# Editing a nanobody against a plasmid stabilization protein

The target is a plasmid stabilization protein from unclassified Acidobacteriota. Its site is mostly helical, mixing hydrophobic side chains with glutamates and polar amides.

Target sequence: MTFRVELAKGAEADLEELYLWVVERAPRQGAAWFNGLEQAILSLDRHPERCPLAPESVDPERPVRVLHYGRARHVYRILFSIDNAEPVVYVLHVRRGAREALGSPTFRAGRSSET

Starting nanobody: EVQLVESGGGLVQPGGSLRLSCAASGFPFSHFSMSWVRQAPGKGLEWIGRISSGGSTKYNPSLKSLVTISRDNSKNTLYLQMNSLRAEDTATYYCARALLGSYGDDDDAIRGLVYWGQGTTVTVSS

Backbone model:
Amino acid sequence: MTFRVELAKGAEADLEELYLWVVERAPRQGAAWFNGLEQAILSLDRHPERCPLAPESVDPERPVRVLHYGRARHVYRILFSIDNAEPVVYVLHVRRGAREALGSPTFRAGRSSET
Amino acid sequence: EVQLVESGGGLVQPGGSLRLSCAASGFPFSHFSMSWVRQAPGKGLEWIGRISSGGSTKYNPSLKSLVTISRDNSKNTLYLQMNSLRAEDTATYYCARALLGSYGDDDDAIRGLVYWGQGTTVTVSS
């Protein structure tokens, strides 16, 4: 079964902000890395259930799953839900994996650290 | 690696027509919104229009009557048809890819365009 992959407004904003952030630091390598992130998101068109439930998944009638992208201290979490009836994957957010980053300060949009 | 290669530029007489092509590779072309942008000699970038992954188009209002954007997802190719060309349409024409999920519909339709081709030059002259 092949799913359409659609982005919520929050995920679109997250991707734009992340793109600008990475290319400011490394224009060529950041752009290449970001293209890989986009392809990882699009890979959810097949077998999206392979991804585990996210800790944010608190409503059993609305499961939220997580796909991880990146390495070591720079792991990003792609949060999404599945609608098998459409079929569609709704990408909800793309967030820095602060809780999963080994020894790194937490990161959030706007360069504040909170966790 | 994302690659966008424009072609079809050249010399054309005023009143003439021209179709530009953009060959895309290195990404799943059918999933992305694509745009055409031009830059006349000594001028800034001017957004021409976009076509969504689903084929929906939006155009710069000042150019809407002169241009048509289409895509062939089976060939990973974006097209720009231009008609009734004038000397002021002399420019380098670029194809560009938006970020995933972006349509480029804000006030700065160029801002969300992150991968660009090298451009193809169109000269409109007698």

The structures and outcomes here all come from computation, not from laboratory measurement. Numbering is sequential along each chain rather than by an antibody scheme.

In the starting model, the binder's CDR1 loop meets target Asn35, Glu38, Gln39 and Leu42, while CDR3 reaches across to target Leu7, Glu16 and Tyr19. Every edit is made in the binder, on the current lead: the best design so far, initially the starting nanobody.

## Mutant 1

Problem: What is the expected outcome of Leu99 to Glu with Leu100 to Tyr?

Solution: Probably much weaker binding. In CDR3, Leu99 rests against target Glu16, Tyr19 and Phe34, and Leu100 against Leu7, Glu38, Ile41 and Leu42. The mutant cannot be placed reliably. Charge or extra bulk may suit these largely hydrophobic patches poorly.

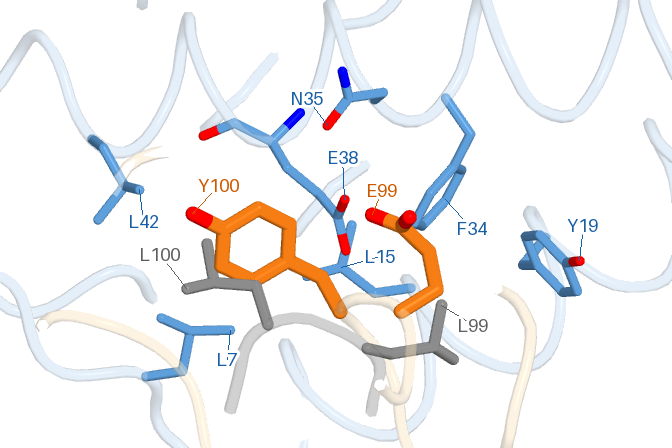
Leu99 to Glu and Leu100 to Tyr (old gray, new orange) are overlaid on the earlier pose near target Tyr19, Phe34 and Leu42 (blue). These views use one predicted model apiece and draw its polar contacts as dashes; the text goes by what most predictions agree on, which may be fewer bonds.

## Mutant 2

Problem: True or false: Leu100 to Lys with Gly101 to Ala weakens predicted binding.

Solution: True, greatly, and no dependable pose emerges. Lysine may bring charge into the hydrophobic patch that Leu100 fills, while alanine could restrict the loop where Gly101 grazes target Leu7 and Glu12.

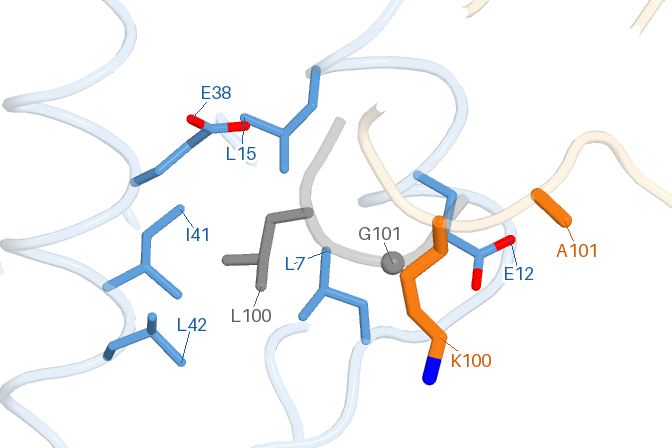
Leu100 to Lys and Gly101 to Ala are overlaid on the earlier pose near target Leu7, Glu12 and Ile41.

## Mutant 3

Problem: Does predicted binding get better or worse with Phe27 to Thr and Tyr115 to Asn?

Solution: Far worse, most likely. Phe27 in CDR1 only brushes target Asn35 and Gln39, whereas Tyr115 in CDR3 lies against target Ala31 and hydrogen-bonds to its backbone. The mutant's placement is uncertain, and losing either ring could be responsible.

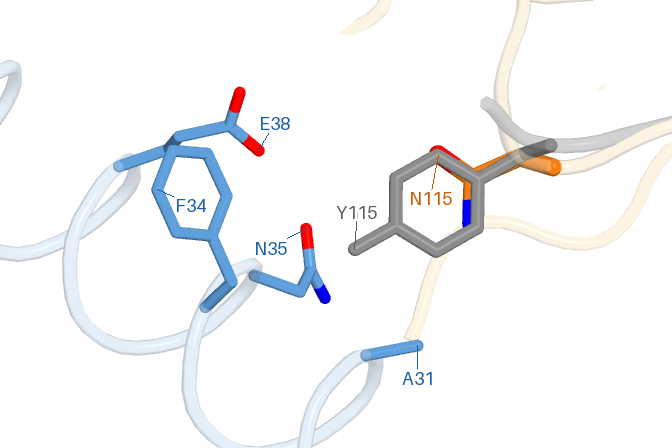
Tyr115 to Asn is overlaid on the earlier pose near target Ala31 and Phe34.

## Mutant 4

Problem: Which is predicted to bind more tightly, the current lead or Leu99 to Ile with Val114 to Ile?

Solution: The current lead. Ile99 keeps leucine's partners and adds target Leu15. Ile114, in CDR3, keeps target Tyr19 and adds Phe34. These extra contacts do not explain the decline.

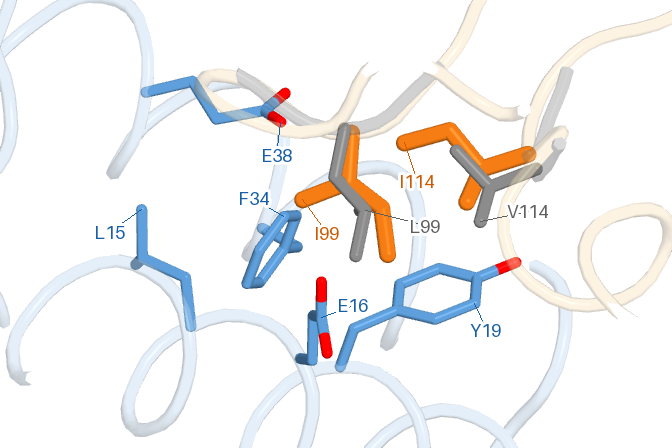
Leu99 to Ile and Val114 to Ile appear with target Leu15, Tyr19 and Phe34.

## Mutant 5

Problem: How does Gly26 to Ser with Arg97 to Trp compare with the current lead in modelled affinity?

Solution: It falls far short, with no trustworthy pose. In the current lead, the Gly26 backbone hydrogen-bonds to target Asn35 and Gln39. Arg97, in CDR3, bonds to the same Asn35 and forms a salt bridge with target Glu38, which tryptophan cannot supply.

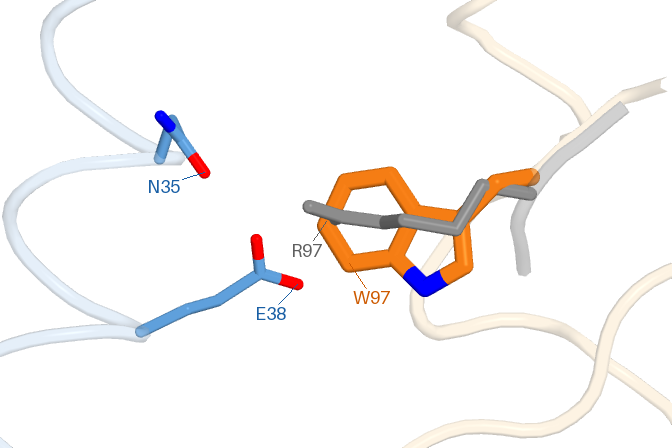
Arg97 to Trp is overlaid on the earlier pose near target Asn35 and Glu38.

## Mutant 6

Problem: What is the expected outcome of Gly26 to Asn with Arg97 to Phe?

Solution: Probably greatly diminished binding, again without a reliable placement. Phenylalanine has no charge to pair with target Glu38. Since Gly26 also changes, a disturbed CDR1 backbone remains another possible cause.

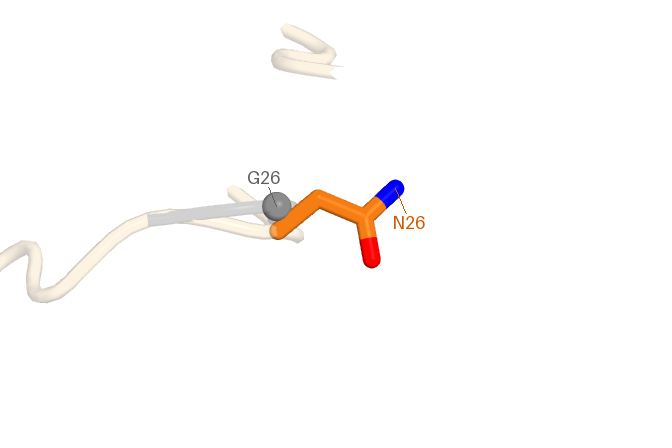
Gly26 to Asn is overlaid on the earlier pose, with no target residue close enough to draw.

## Mutant 7

Problem: True or false: Ser30 to Arg with Ser102 to Arg weakens predicted binding.

Solution: False, it strengthens it, and this mutant becomes the current lead. Neither serine touches the target consistently. Arg30 in CDR1 just reaches target Asp45, while Arg102 in CDR3 lies against target Glu12 and forms salt bridges with Glu12 and Glu16. Charge pairing plausibly helps, though neither edit is tested alone.

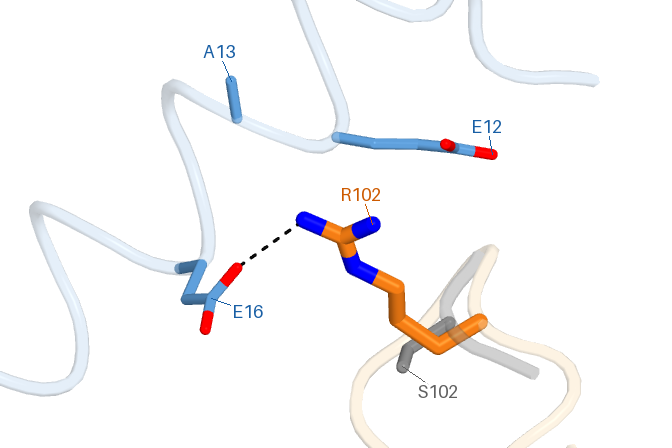
Ser102 to Arg appears with target Glu12, Ala13 and Glu16.

## Mutant 8

Problem: Does predicted binding get better or worse with Phe27 to Lys?

Solution: Much worse, most likely, and the pose becomes uncertain. The faint contacts of Phe27 with target Asn35 and Gln39 hardly explain this. Its ring may instead support the shape of CDR1.

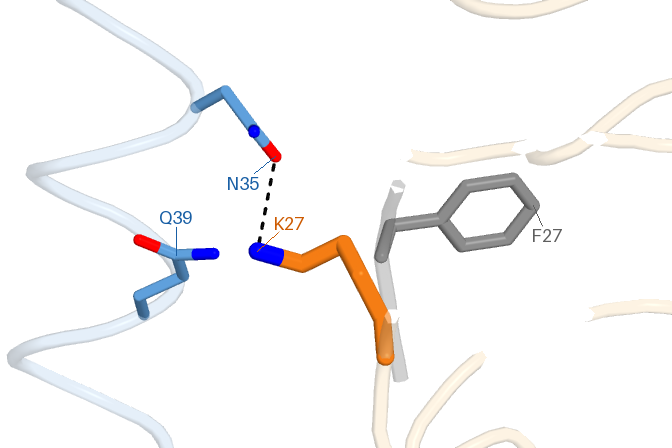
Phe27 to Lys appears with target Asn35 and Gln39.

## Mutant 9

Problem: Which is predicted to bind more tightly, the current lead or Pro28 to Ser with Arg111 to Lys?

Solution: The mutant, so both edits carry forward. Pro28 leans on target Gln39, whereas Ser28 makes a backbone hydrogen bond to it as binder Gly26 loses its own. Serine's backbone NH, absent in proline, may permit this. Arg111 in CDR3 pairs with target Glu16 in the starting design, but by now neither it nor Lys111 holds a steady contact. The edits' contributions cannot be separated.

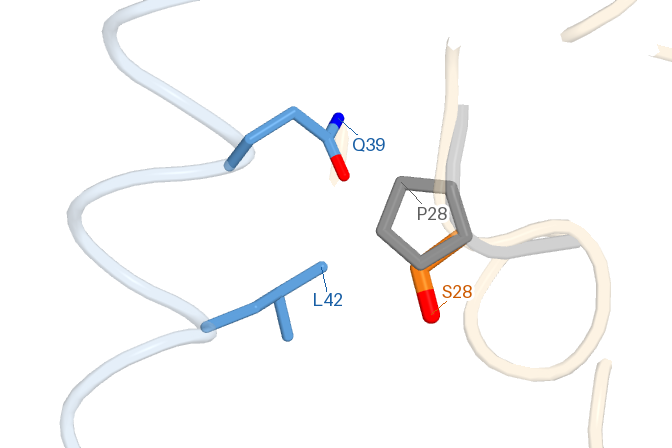
Pro28 to Ser appears with target Gln39 and Leu42.

## Mutant 10

Problem: How does Val114 to Ile alone compare with the current lead in modelled affinity?

Solution: It falls short. Both residues touch target Tyr19, but Ile114 lacks valine's backbone hydrogen bond to it. Isoleucine's shape may nudge the backbone out of position.

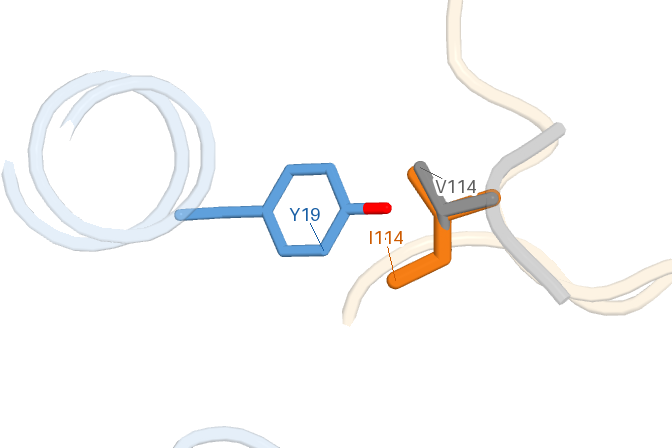
Val114 to Ile appears with target Tyr19.

## Mutant 11

Problem: What is the expected outcome of Ser28 to Thr with Leu99 to Ile?

Solution: Probably diminished binding. Thr28 keeps the backbone bond to target Gln39 and adds a side-chain bond, while Ile99 retains target Glu16, Tyr19 and Phe34. The contacts leave the loss unexplained, although both new residues branch near the backbone and might strain their loops.

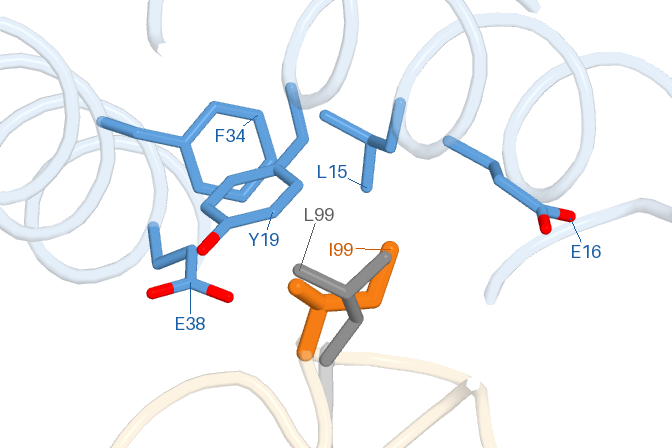
Leu99 to Ile appears with target Glu16, Tyr19 and Phe34.

## Mutant 12

Problem: True or false: Val114 to Tyr weakens predicted binding.

Solution: False, it strengthens it, and Tyr114 joins the current lead. It preserves valine's packing and backbone bond with target Tyr19, adds packing against Glu16 and Leu20, and hydrogen-bonds to Glu16. Binder Tyr115 also gains contact with target Tyr19, though binder Arg102 loses its salt bridge to Glu12. A ring with a polar tip seems to suit this partly hydrophobic, partly acidic surface.

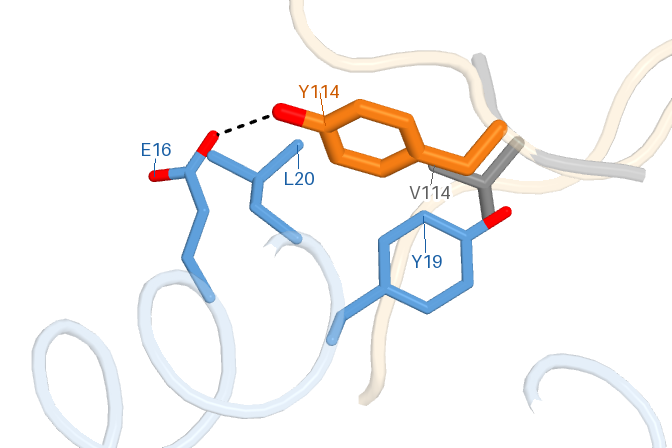
Val114 to Tyr appears with target Glu16, Tyr19 and Leu20.

## Mutant 13

Problem: Does predicted binding get better or worse with Arg97 to Leu and Tyr114 to Arg?

Solution: Far worse, most likely, with no convincing placement. Leucine cannot reproduce the polar bonds of Arg97 to target Asn35 and Glu38, and arginine may poorly replace the ring against target Tyr19 and Leu20.

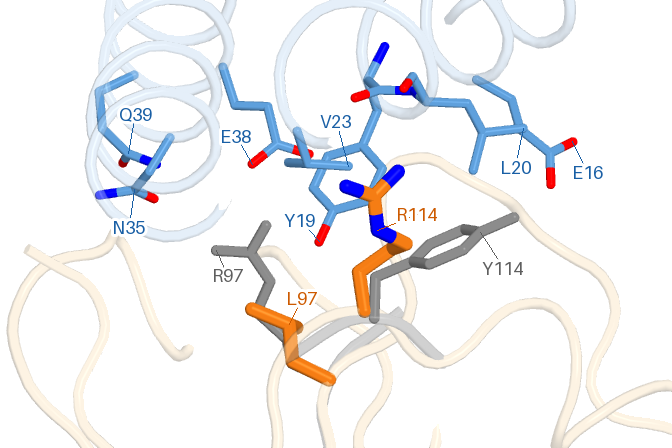
Arg97 to Leu and Tyr114 to Arg are overlaid on the earlier pose near target Tyr19, Leu20, Asn35 and Glu38.

## Mutant 14

Problem: Which is predicted to bind more tightly, the current lead or Phe32 to His with Gly101 to Asn?

Solution: The current lead, by far. In CDR1, His32 keeps target Leu42 and gains a hydrogen bond to Gln39, but loses phenylalanine's packing against Glu38. Asn101, like glycine, only skims the target. Binder Arg102 gives up target Glu12 and its Glu16 salt bridge for contact with Glu6, suggesting a costly rearrangement.

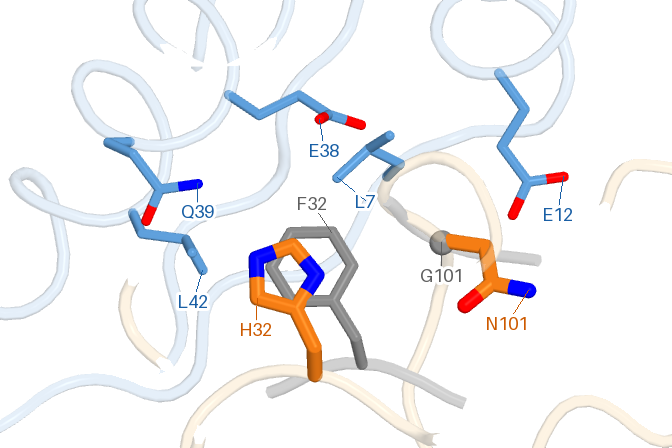
Phe32 to His and Gly101 to Asn appear with target Glu12, Glu38, Gln39 and Leu42.

## Mutant 15

Problem: How does Phe27 to Ser compare with the current lead in modelled affinity?

Solution: It falls far short. Ser27 has no lasting target contact, binder Gly26 loses its backbone bond to target Asn35, and binder Ser28 bonds to Gln39 through its side chain instead of its backbone. This fits a role for Phe27 in positioning its neighbors.

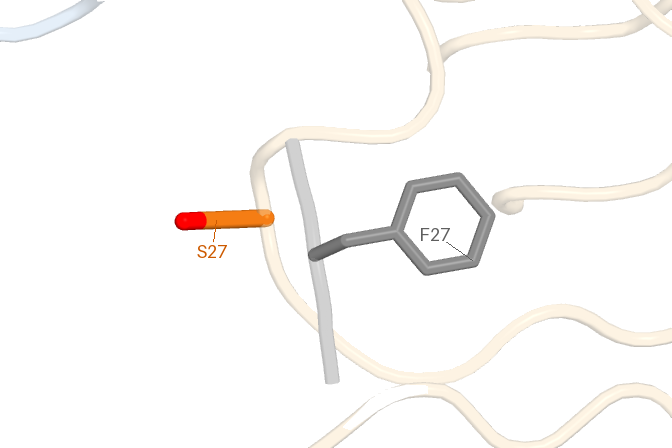
Phe27 to Ser is shown with the old binder laid onto the new pose and no target residue close enough to draw.

## Mutant 16

Problem: What is the expected outcome of Arg97 to His with Gly101 to Gln?

Solution: Probably much weaker binding, and the pose is unresolved. Histidine is shorter than arginine and mostly neutral, so it is unlikely to keep the salt bridge to target Glu38. Replacing glycine may also constrain CDR3.

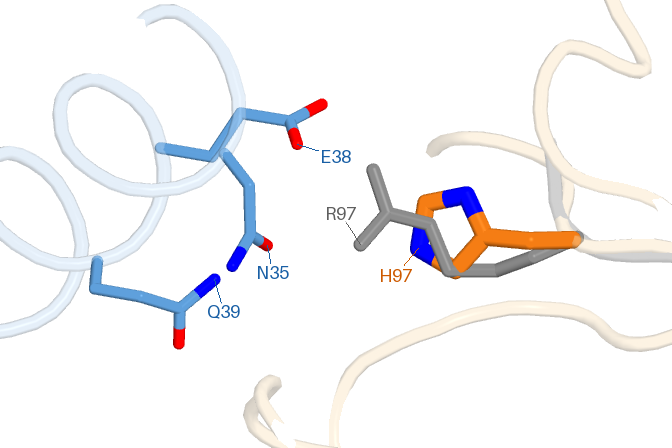
Arg97 to His is overlaid on the earlier pose near target Asn35, Glu38 and Gln39.

## Mutant 17

Problem: True or false: His31 to Val with Leu99 to Asp weakens predicted binding.

Solution: True, severely, and the mutant cannot be positioned with confidence. Aspartate would put negative charge beside target Glu16 and the rings of Tyr19 and Phe34. Replacing His31, which rests on target Leu42 from CDR1, may contribute too.

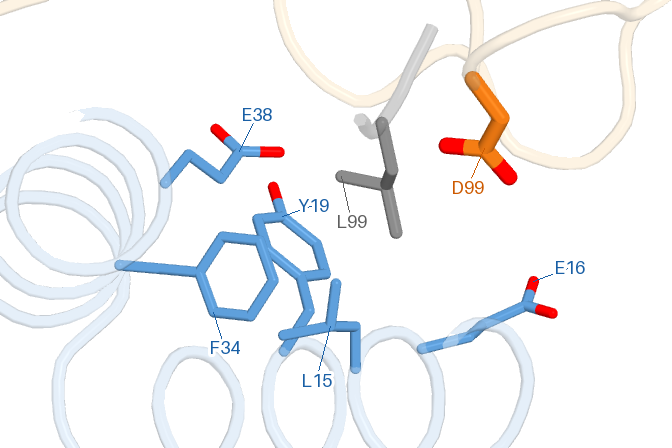
Leu99 to Asp is overlaid on the earlier pose near target Glu16, Tyr19 and Phe34.

## Mutant 18

Problem: Does predicted binding get better or worse with Phe27 to His?

Solution: Far worse, most likely. The light contacts with target Asn35 and Gln39 fade, and the pose shifts. A smaller, polar ring apparently cannot provide phenylalanine's hydrophobic support.

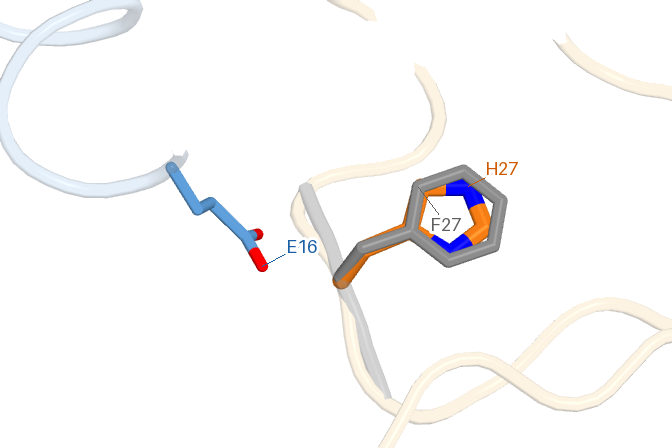
Phe27 to His appears with target Glu16, the old binder laid onto the new pose.

## What the target wants

The best design is mutant 12, carrying Pro28 to Ser, Ser30 to Arg, Ser102 to Arg, Arg111 to Lys and Val114 to Tyr. It is predicted to bind far better than the start, with a confidently modelled interface.

Final sequence: EVQLVESGGGLVQPGGSLRLSCAASGFSFRHFSMSWVRQAPGKGLEWIGRISSGGSTKYNPSLKSLVTISRDNSKNTLYLQMNSLRAEDTATYYCARALLGRYGDDDDAIKGLYYWGQGTTVTVSS

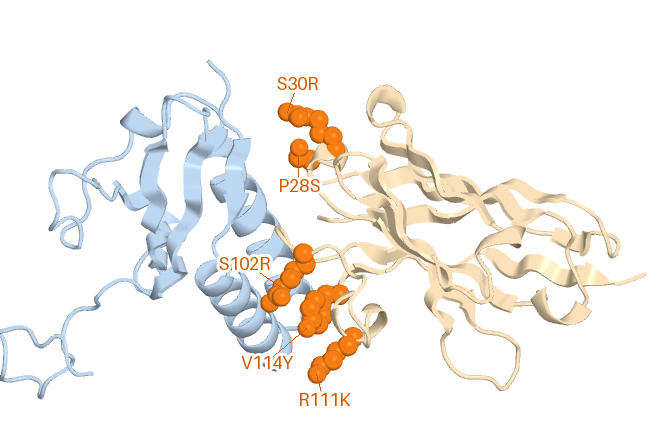
The final complex shows the target in pale blue and the binder in pale orange, with side chains changed from the start as orange spheres.

The predictions favor a hydrophobic center, with binder Leu99 against target Tyr19 and Phe34, and Leu100 against Leu7, Ile41 and Leu42. Around it they favor arginines facing glutamates: binder Arg97 at target Glu38, and Arg102 at Glu16. Binder Tyr114, the only gain traced to a single edit, covers target Glu16, Tyr19 and Leu20, while Tyr115 holds Ala31.

In CDR1, the favored arrangement has backbone bonds from Gly26 and Ser28 to target Asn35 and Gln39, with His31 and Phe32 against target Leu42. Phe27 appears necessary despite its slight contact.

The predictions argue against polar replacements for binder Phe27 and against isoleucine at 114. On the weaker evidence of paired edits, they also disfavor charge at 99 or 100, isoleucine at 99, and replacing Gly26, Arg97 or Gly101. Extra contacts alone do not ensure better predicted binding.